Q: The target is a DUF1858 domain-containing protein from Zhenpiania hominis, possibly just one domain of it: MKKITREMLVCDILDINPQLEEIFIAHGMNCMGCPGSNAETLADAAEGHDVDLKKLLEDLNKANEFQA

The starting minibinder is: SSWSERLVAKVVRELRKNGVSEKTIKEAEATARSWIRELKAYIRRKNKDASPKEIRAMVVRIFRKMAKRLIRKIIAAQQ

Modelled complex:
């Protein structure tokens, strides 16, 4: 199963597993309403939204591995 | 520009092919145009030395993924 990393673009993460959008929303990141975020790395998008990157990464990887 | 209009036309065609109402198609068209505009601005700011062709390639790559998700959500919402 592909591990999600801080260097991956948000759009690429969502293309791999669209169900992860729920995780972004839970952290306060509405990627459909913010097209610039889709062009950002996960790290940059989290910083721009004042989101805890470590927690976001943990939640994304847990959800992605569970769906495998 | 003509490449951005072609991207929007593809979204419209896919929605129409799937029986989406013209009202919803018009809303999606406006959204798509707004996204392309915003992506161009963002990518230019972050890539000051990039050529117009490089900017286009980046916009196209990212927009296609966003459009795919939008189309899927619209079609699913027709239930």
């Amino acid at each position: 199963m592909k591990k999600i990393t801080r260097e991956m673009l948000v759009c690429d993460i969502l293309d791999i597993n669209p169900q992860l959008e729920e995780i972004f929303i839970a952290h306060g990141m509405n990627c459909m309403g913010c097209p610039g975020s889709n062009a950002e790395t996960l790290a940059d998008a989290a910083e721009g939204h004042d989101v805890d990157l470590k927690k976001l990464l943990e939640d994304l990887n847990k959800a992605n591995e569970f769906q495998a | 520009s003509s490449w951005s209009e072609r991207l929007v036309a593809k979204v419209v065609r896919e929605l129409r092919k799937n029986g989406v109402s013209e009202k919803t198609i018009k809303e999606a068209e406006a959204t798509a145009r707004s996204w392309i505009r915003e992506l161009k601005a963002y990518i230019r700011r972050k890539n000051k030395d990039a050529s117009p062709k490089e900017i286009r390639a980046m916009v196209v790559r990212i927009f296609r993924k966003m459009a795919k998700r939008l189309i899927r959500k619209i079609i699913a919402a027709q239930q």

Where do they meet?

A: On a mostly helical patch of the target. The binder's second and third helices surround its nonpolar Met32 and Pro35, and the third also offers basic side chains to the target's acidic Asp12, Asp15 and Glu21. All structures and binding effects here are computed, not measured.

Q: What happens to binding in the first trial, with K68S?

A: It is predicted to weaken. The binder's Lys68 forms a salt bridge with the target's Asp15, which short, uncharged serine cannot replace. Binder Arg69 gains contact with Met32, apparently too little to compensate.

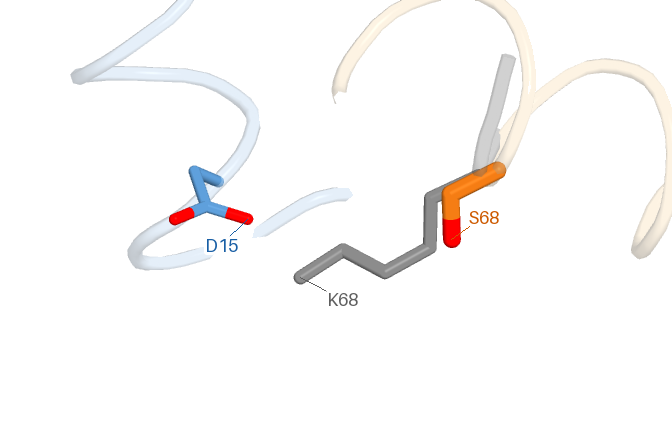
K68S near Asp15, with the old side chain gray, the new one orange and target residues blue. These views use one predicted model apiece and draw its polar contacts as dashes; the discussion ignores those that don't recur across predictions.

Q: Does K65Q+M66S outperform the working design, still the starting sequence?

A: No, it is predicted to underperform badly. Binder Lys65 pairs with the target's Asp12 and Asp15, while Met66 lies against Pro35 and Asn38. Losing charge and nonpolar bulk together may be too much, but the variant has no reliable placement to inspect.

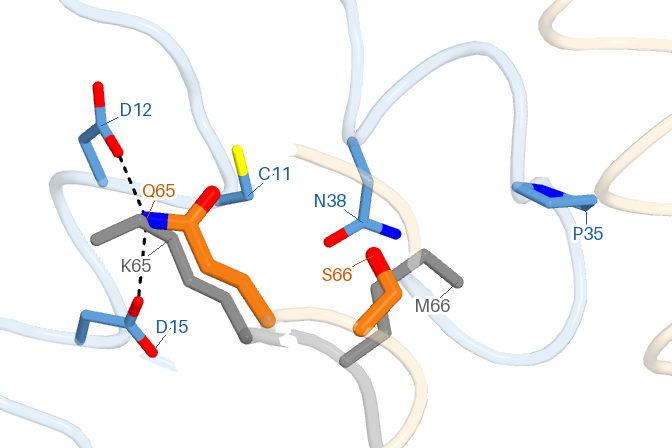
K65Q+M66S with the target's Cys11, Asp12, Asp15, Pro35 and Asn38.

Q: Assess whether Y42F+K68R+R69I+K73E damages binding.

A: It does, severely, in the prediction. Phenylalanine lacks the hydroxyl that binder Tyr42 can offer the target's Glu40, and Glu73 puts an acid where lysine paired with Glu21. Both are plausible costs, though the new arrangement is uncertain and no mutation is isolated.

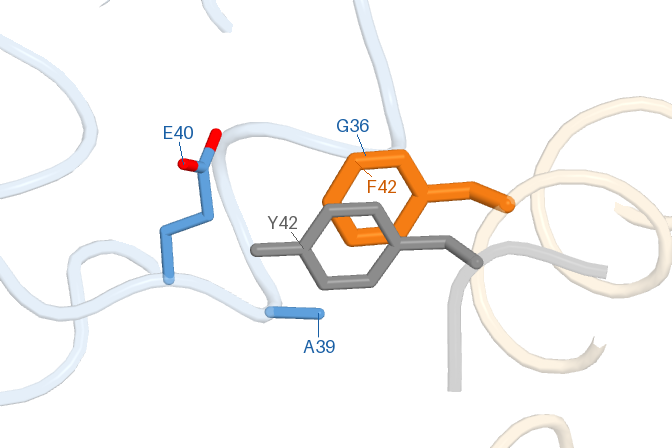
Y42F beside the target's Gly36, Ala39 and Glu40.

Q: What happens with W35F+E38A+R61Y+M66Q?

A: Predicted binding falls sharply, with no dependable docking. Binder Trp35, Glu38 and Met66 all touch the target's Pro35, and Arg61 pairs with Asp12. The variant probably thins the proline's nonpolar cover while giving up that salt bridge.

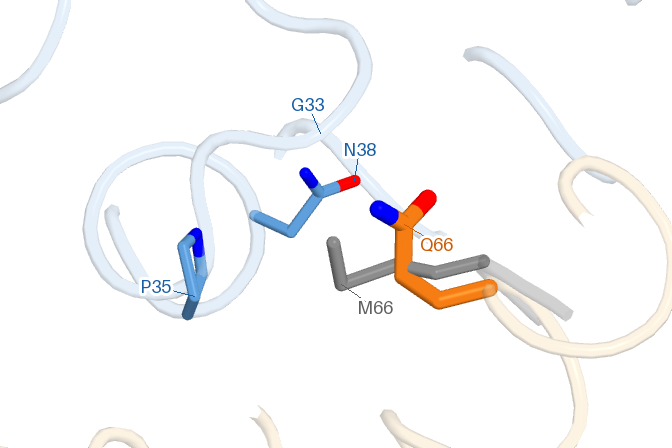
M66Q with the target's Gly33, Pro35 and Asn38.

Q: Does R72M outperform the working design?

A: No, they are predicted to perform alike. Either side chain only grazes the target's Pro18, so charge at this edge position seems to matter little. Arg72 stays.

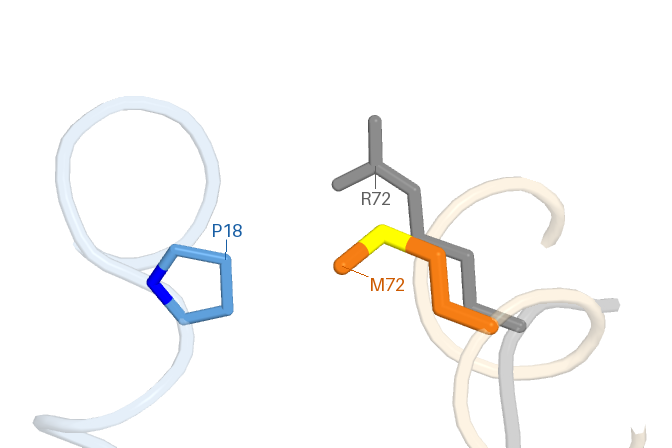
R72M near the target's Pro18.

Q: Assess whether E38D+Y42A+R61A+L70T damages binding.

A: It does; modelled binding suffers greatly, and the binder finds no convincing position. The alanines remove the ring covering the target's Gly36, Ala39 and Glu40 and the charge facing Asp12. The other mutations shorten side chains near Pro35 and Met32. Their separate costs are unknown.

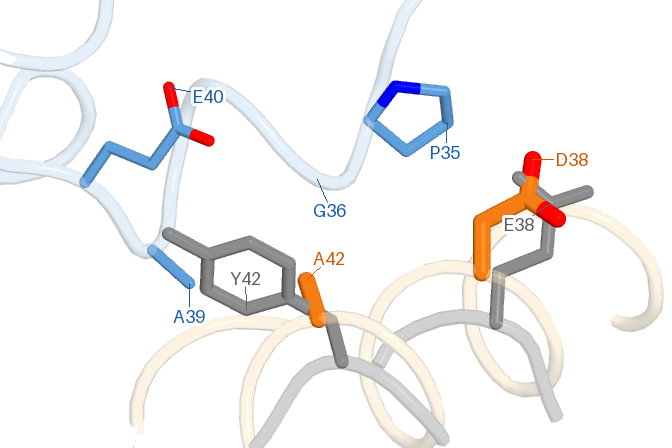
Y42A and E38D with the target's Pro35, Gly36, Ala39 and Glu40.

Q: What happens if we go with R6A+I62V?

A: Predicted binding improves, making this the working design. Binder position 6, in the first helix, stays clear of the interface. Val62 keeps isoleucine's contacts with the target's Cys11, Asn38 and Ala39, and binder Ile43 now reaches Ala39. The smaller valine may allow a closer fit, though R6A could contribute indirectly.

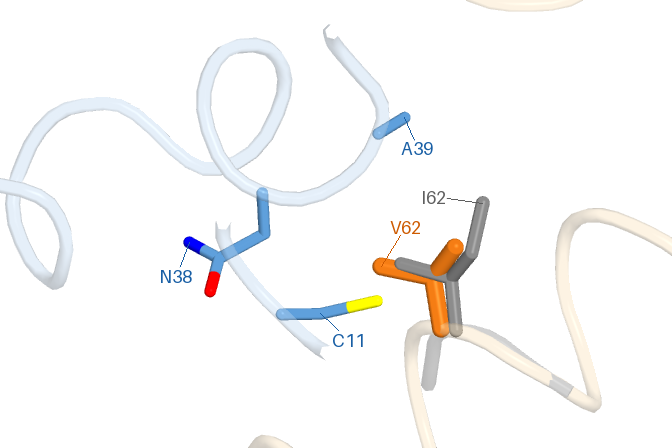
I62V among the target's Cys11, Asn38 and Ala39.

Q: Does E38Q outperform that design?

A: No, the predictions are about level, so Glu38 stays. Glutamine rests against the target's Pro35 as glutamate does, suggesting that the side chain's length matters more than its charge.

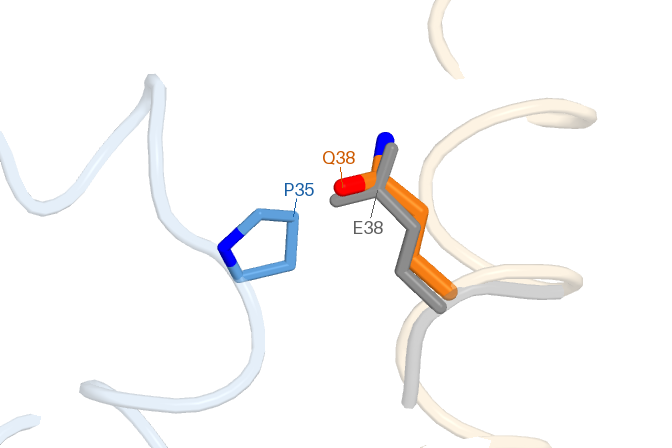
E38Q beside the target's Pro35.

Q: Assess whether W35R+Y42R damages binding.

A: Yes, heavily, according to the prediction. In the working design, binder Trp35 covers the target's Met32 and Pro35 and hydrogen-bonds to the Met32 backbone, while Tyr42 lies over Gly36 and Ala39. Flexible, charged arginines probably suit these surfaces poorly, but their placement is unresolved.

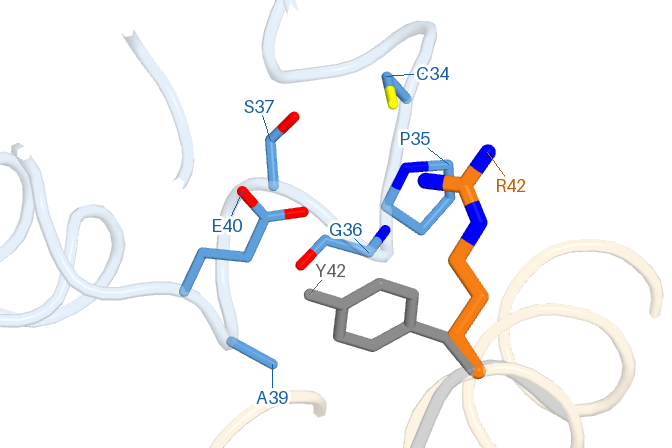
Y42R laid onto the earlier design's pose, with target residues Cys34 to Ser37, Ala39 and Glu40.

Q: What happens with Y42H?

A: Binding is predicted to improve, and His42 joins the working design. The smaller ring gives up the target's Ala39 but keeps touching Gly36 and Glu40, retains the Glu40 hydrogen bond and adds one to the Gly36 backbone. That bond plausibly outweighs the one binder Arg69 loses with Asn38.

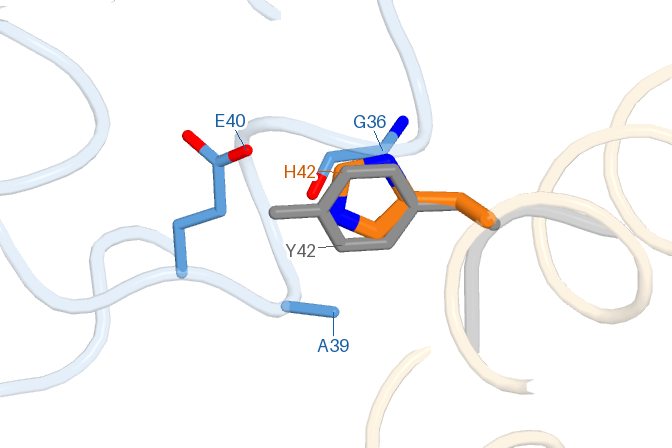
Y42H with the target's Gly36, Ala39 and Glu40.

Q: Does E38S+L39Y outperform the His42 design?

A: No, it is expected to bind far less well, and no trustworthy complex emerges. Both original side chains lean on the target's Pro35. Serine may fall short of it, while tyrosine may crowd the space leucine fills.

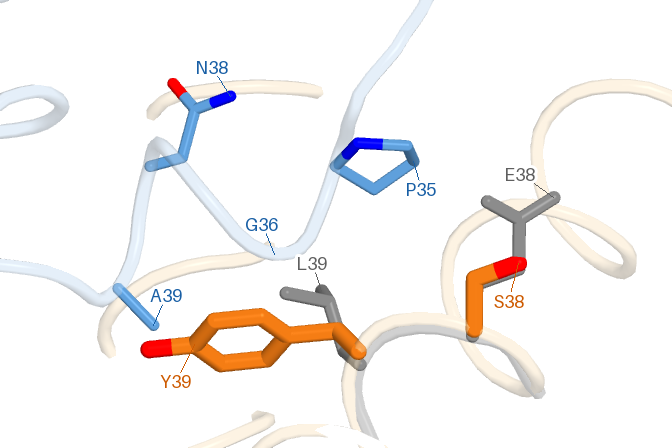
L39Y and E38S laid onto the earlier design's pose, with the target's Pro35, Gly36, Asn38 and Ala39.

Q: Assess whether L39Q+R69D damages binding.

A: It does; predicted binding collapses, leaving the geometry unclear. Glutamine brings a polar group to the target's Pro35. Binder Arg69 touches Leu14 and now pairs with Glu21, so aspartate would likely lose the former and repel the latter.

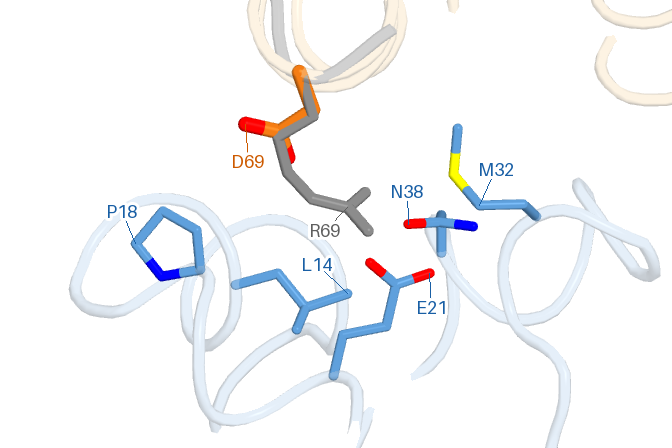
R69D laid onto the earlier design's pose, with the target's Leu14, Pro18, Glu21, Met32 and Asn38.

Q: What happens with K68G?

A: Modelled binding gets weaker. The salt bridge to the target's Asp15 disappears, as it does with serine, which points to that charge pair as the shared cause. Glycine may also loosen the helix.

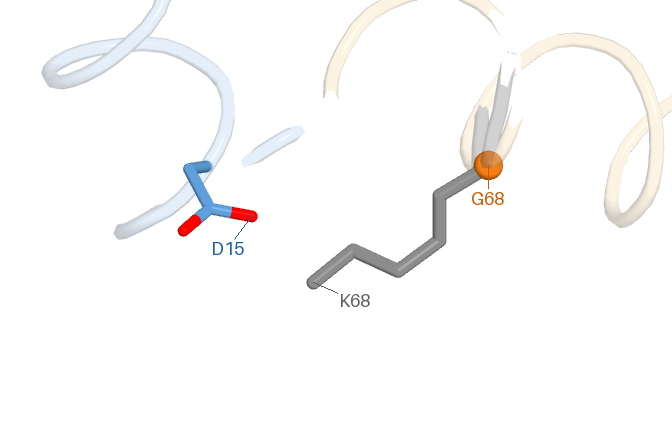
K68G near the target's Asp15.

Q: Does R61K+V62T+L70E+K73G outperform the working design?

A: No, it trails by a wide predicted margin. Binder Lys61 merely brushes the target's Leu9 and Asp12, without arginine's salt bridge, and positions 69 and 73 both lose their pairing with Glu21. Thr62 keeps valine's contacts, while Glu70 loses a faint one with Met32. The broken charge pairs probably outweigh new contacts from Met66 to Met32 and Arg69 to Pro18.

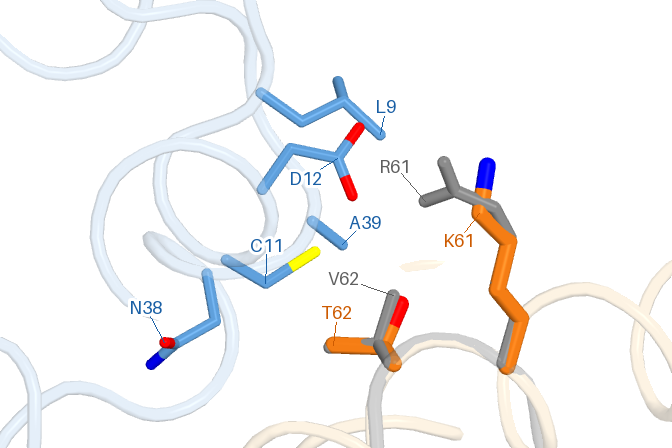
V62T and R61K with the target's Leu9, Cys11, Asp12, Asn38 and Ala39.

Q: Assess whether L39I+K46L damages binding.

A: It does; predicted binding suffers. Binder Ile39 still meets the target's Pro35, and position 46 remains peripheral, near Glu40. However, His42 loses its bond to the Gly36 backbone, perhaps because the second helix sits differently.

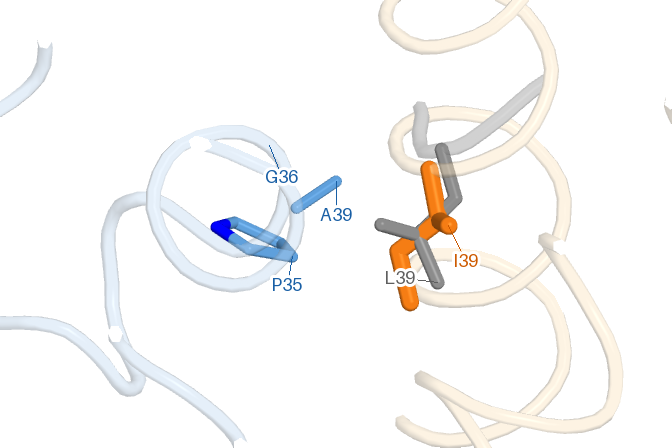
L39I with the target's Pro35, Gly36 and Ala39.

Q: What happens with E38L+R69Y?

A: Computed binding drops steeply. Binder Leu38 still touches the target's Pro35. Tyr69 reaches Pro18, Glu21 and Met32, but leaves Leu14 and trades the Glu21 salt bridge for a hydrogen bond. The contacts alone do not explain so large a loss.

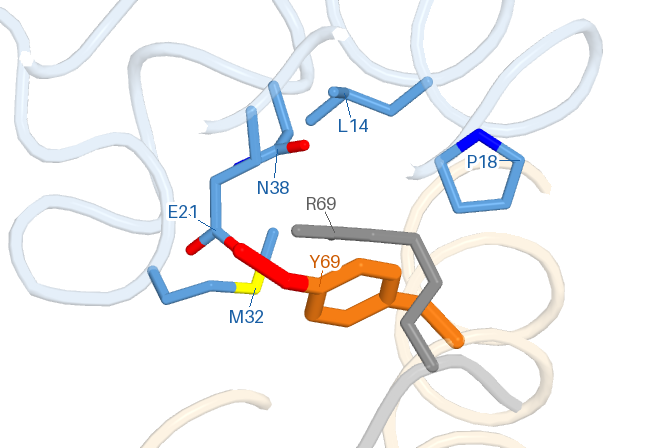
R69Y with the target's Leu14, Pro18, Glu21, Met32 and Asn38.

Q: Does W35I+R69M outperform the working design?

A: No, they are predicted to perform alike, so neither mutation is kept for now. Binder Ile35 holds the target's Pro35 but loses Met32, backbone bond included. Met69 gives up the salt bridge yet lies against Leu14, Glu21 and Met32, and Met66 also reaches Met32. Gains and losses seem to cancel.

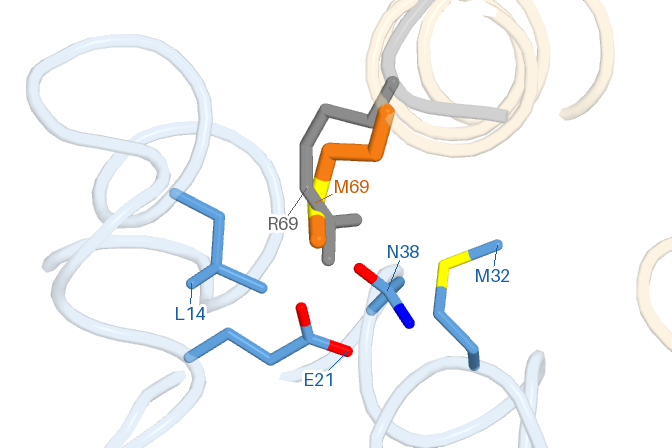
R69M with the target's Leu14, Glu21, Met32 and Asn38.

Q: Assess whether T31E+W35I+R69M+K73H damages binding.

A: It doesn't; predicted binding improves, and this becomes the working design. Binder His73 hydrogen-bonds to the target's Glu21 in place of lysine's salt bridge. Met69 spans Leu14, Pro18, Glu21 and Met32, Arg72 settles against Pro18, and Ile35 and Met66 behave as in the previous trial. That comparison suggests T31E and K73H tip the balance. Position 31 stays off the target, making His73 the likelier contributor, but they are not separated.

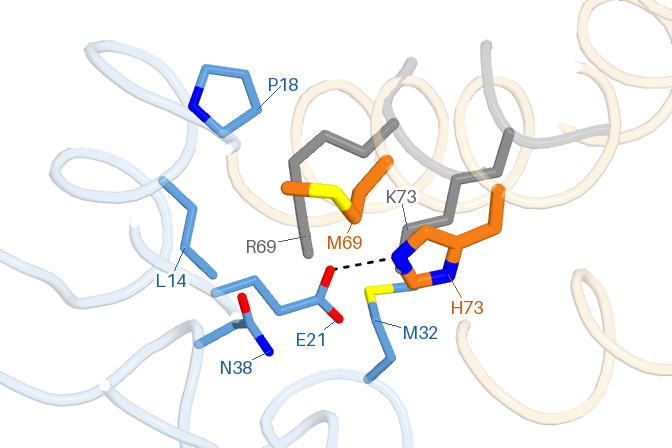
R69M and K73H with the target's Leu14, Pro18, Glu21, Met32 and Asn38.

Q: What happens with L39I alone?

A: Binding is predicted to get much weaker. Isoleucine still touches the target's Pro35, but binder Met69 loses Leu14. Branching closer to the backbone than leucine does may shift how the helices sit, which would also fit the earlier L39I+K46L result.

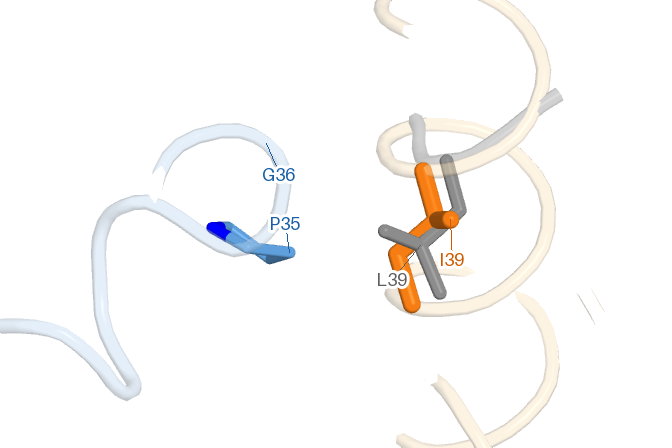
L39I beside the target's Pro35 and Gly36.

Q: Which design is best overall?

A: The one carrying R6A+T31E+W35I+Y42H+I62V+R69M+K73H, predicted to bind far better than the start, with a confidently modelled interface: SSWSEALVAKVVRELRKNGVSEKTIKEAEAEARSIIRELKAHIRRKNKDASPKEIRAMVVRVFRKMAKMLIRHIIAAQQ

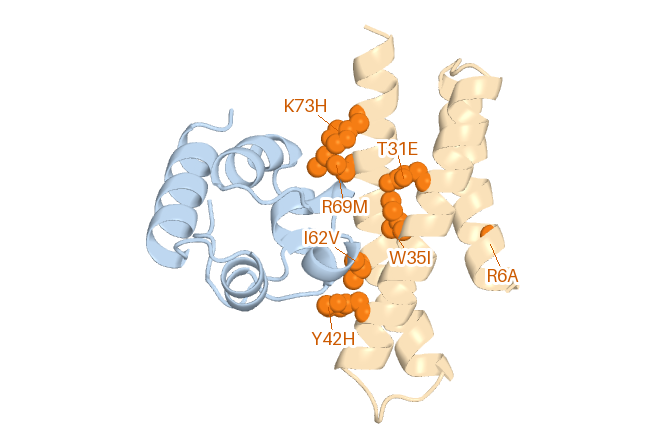
The final complex, with the target pale blue, the binder pale orange and side chains that differ from the start as orange spheres.

Q: What does this target want from a binder?

A: The predictions favor a fitted nonpolar center with polar partners around it. Binder Ile35, Leu39 and Met66 surround the target's Pro35, with leucine clearly preferred to isoleucine at 39 and either glutamate or glutamine serving at 38. Compact Val62 and nearby Ile43 meet Ala39, while flexible Met69, alongside His73, suits the patch formed by Leu14, Pro18 and Met32.

For polar contacts, they favor histidine at binder position 42, bonding to the target's Gly36 backbone and Glu40, and a hydrogen-bond donor at 73 for Glu21. Arg61, Lys65 and Lys68 supply positive charge to Asp12 and Asp15, with the most direct evidence for Lys68.

They argue against removing those charges and, less certainly because the mutations come in groups, against acids facing Glu21 or tyrosine and small polar residues in place of Leu39 or Met66.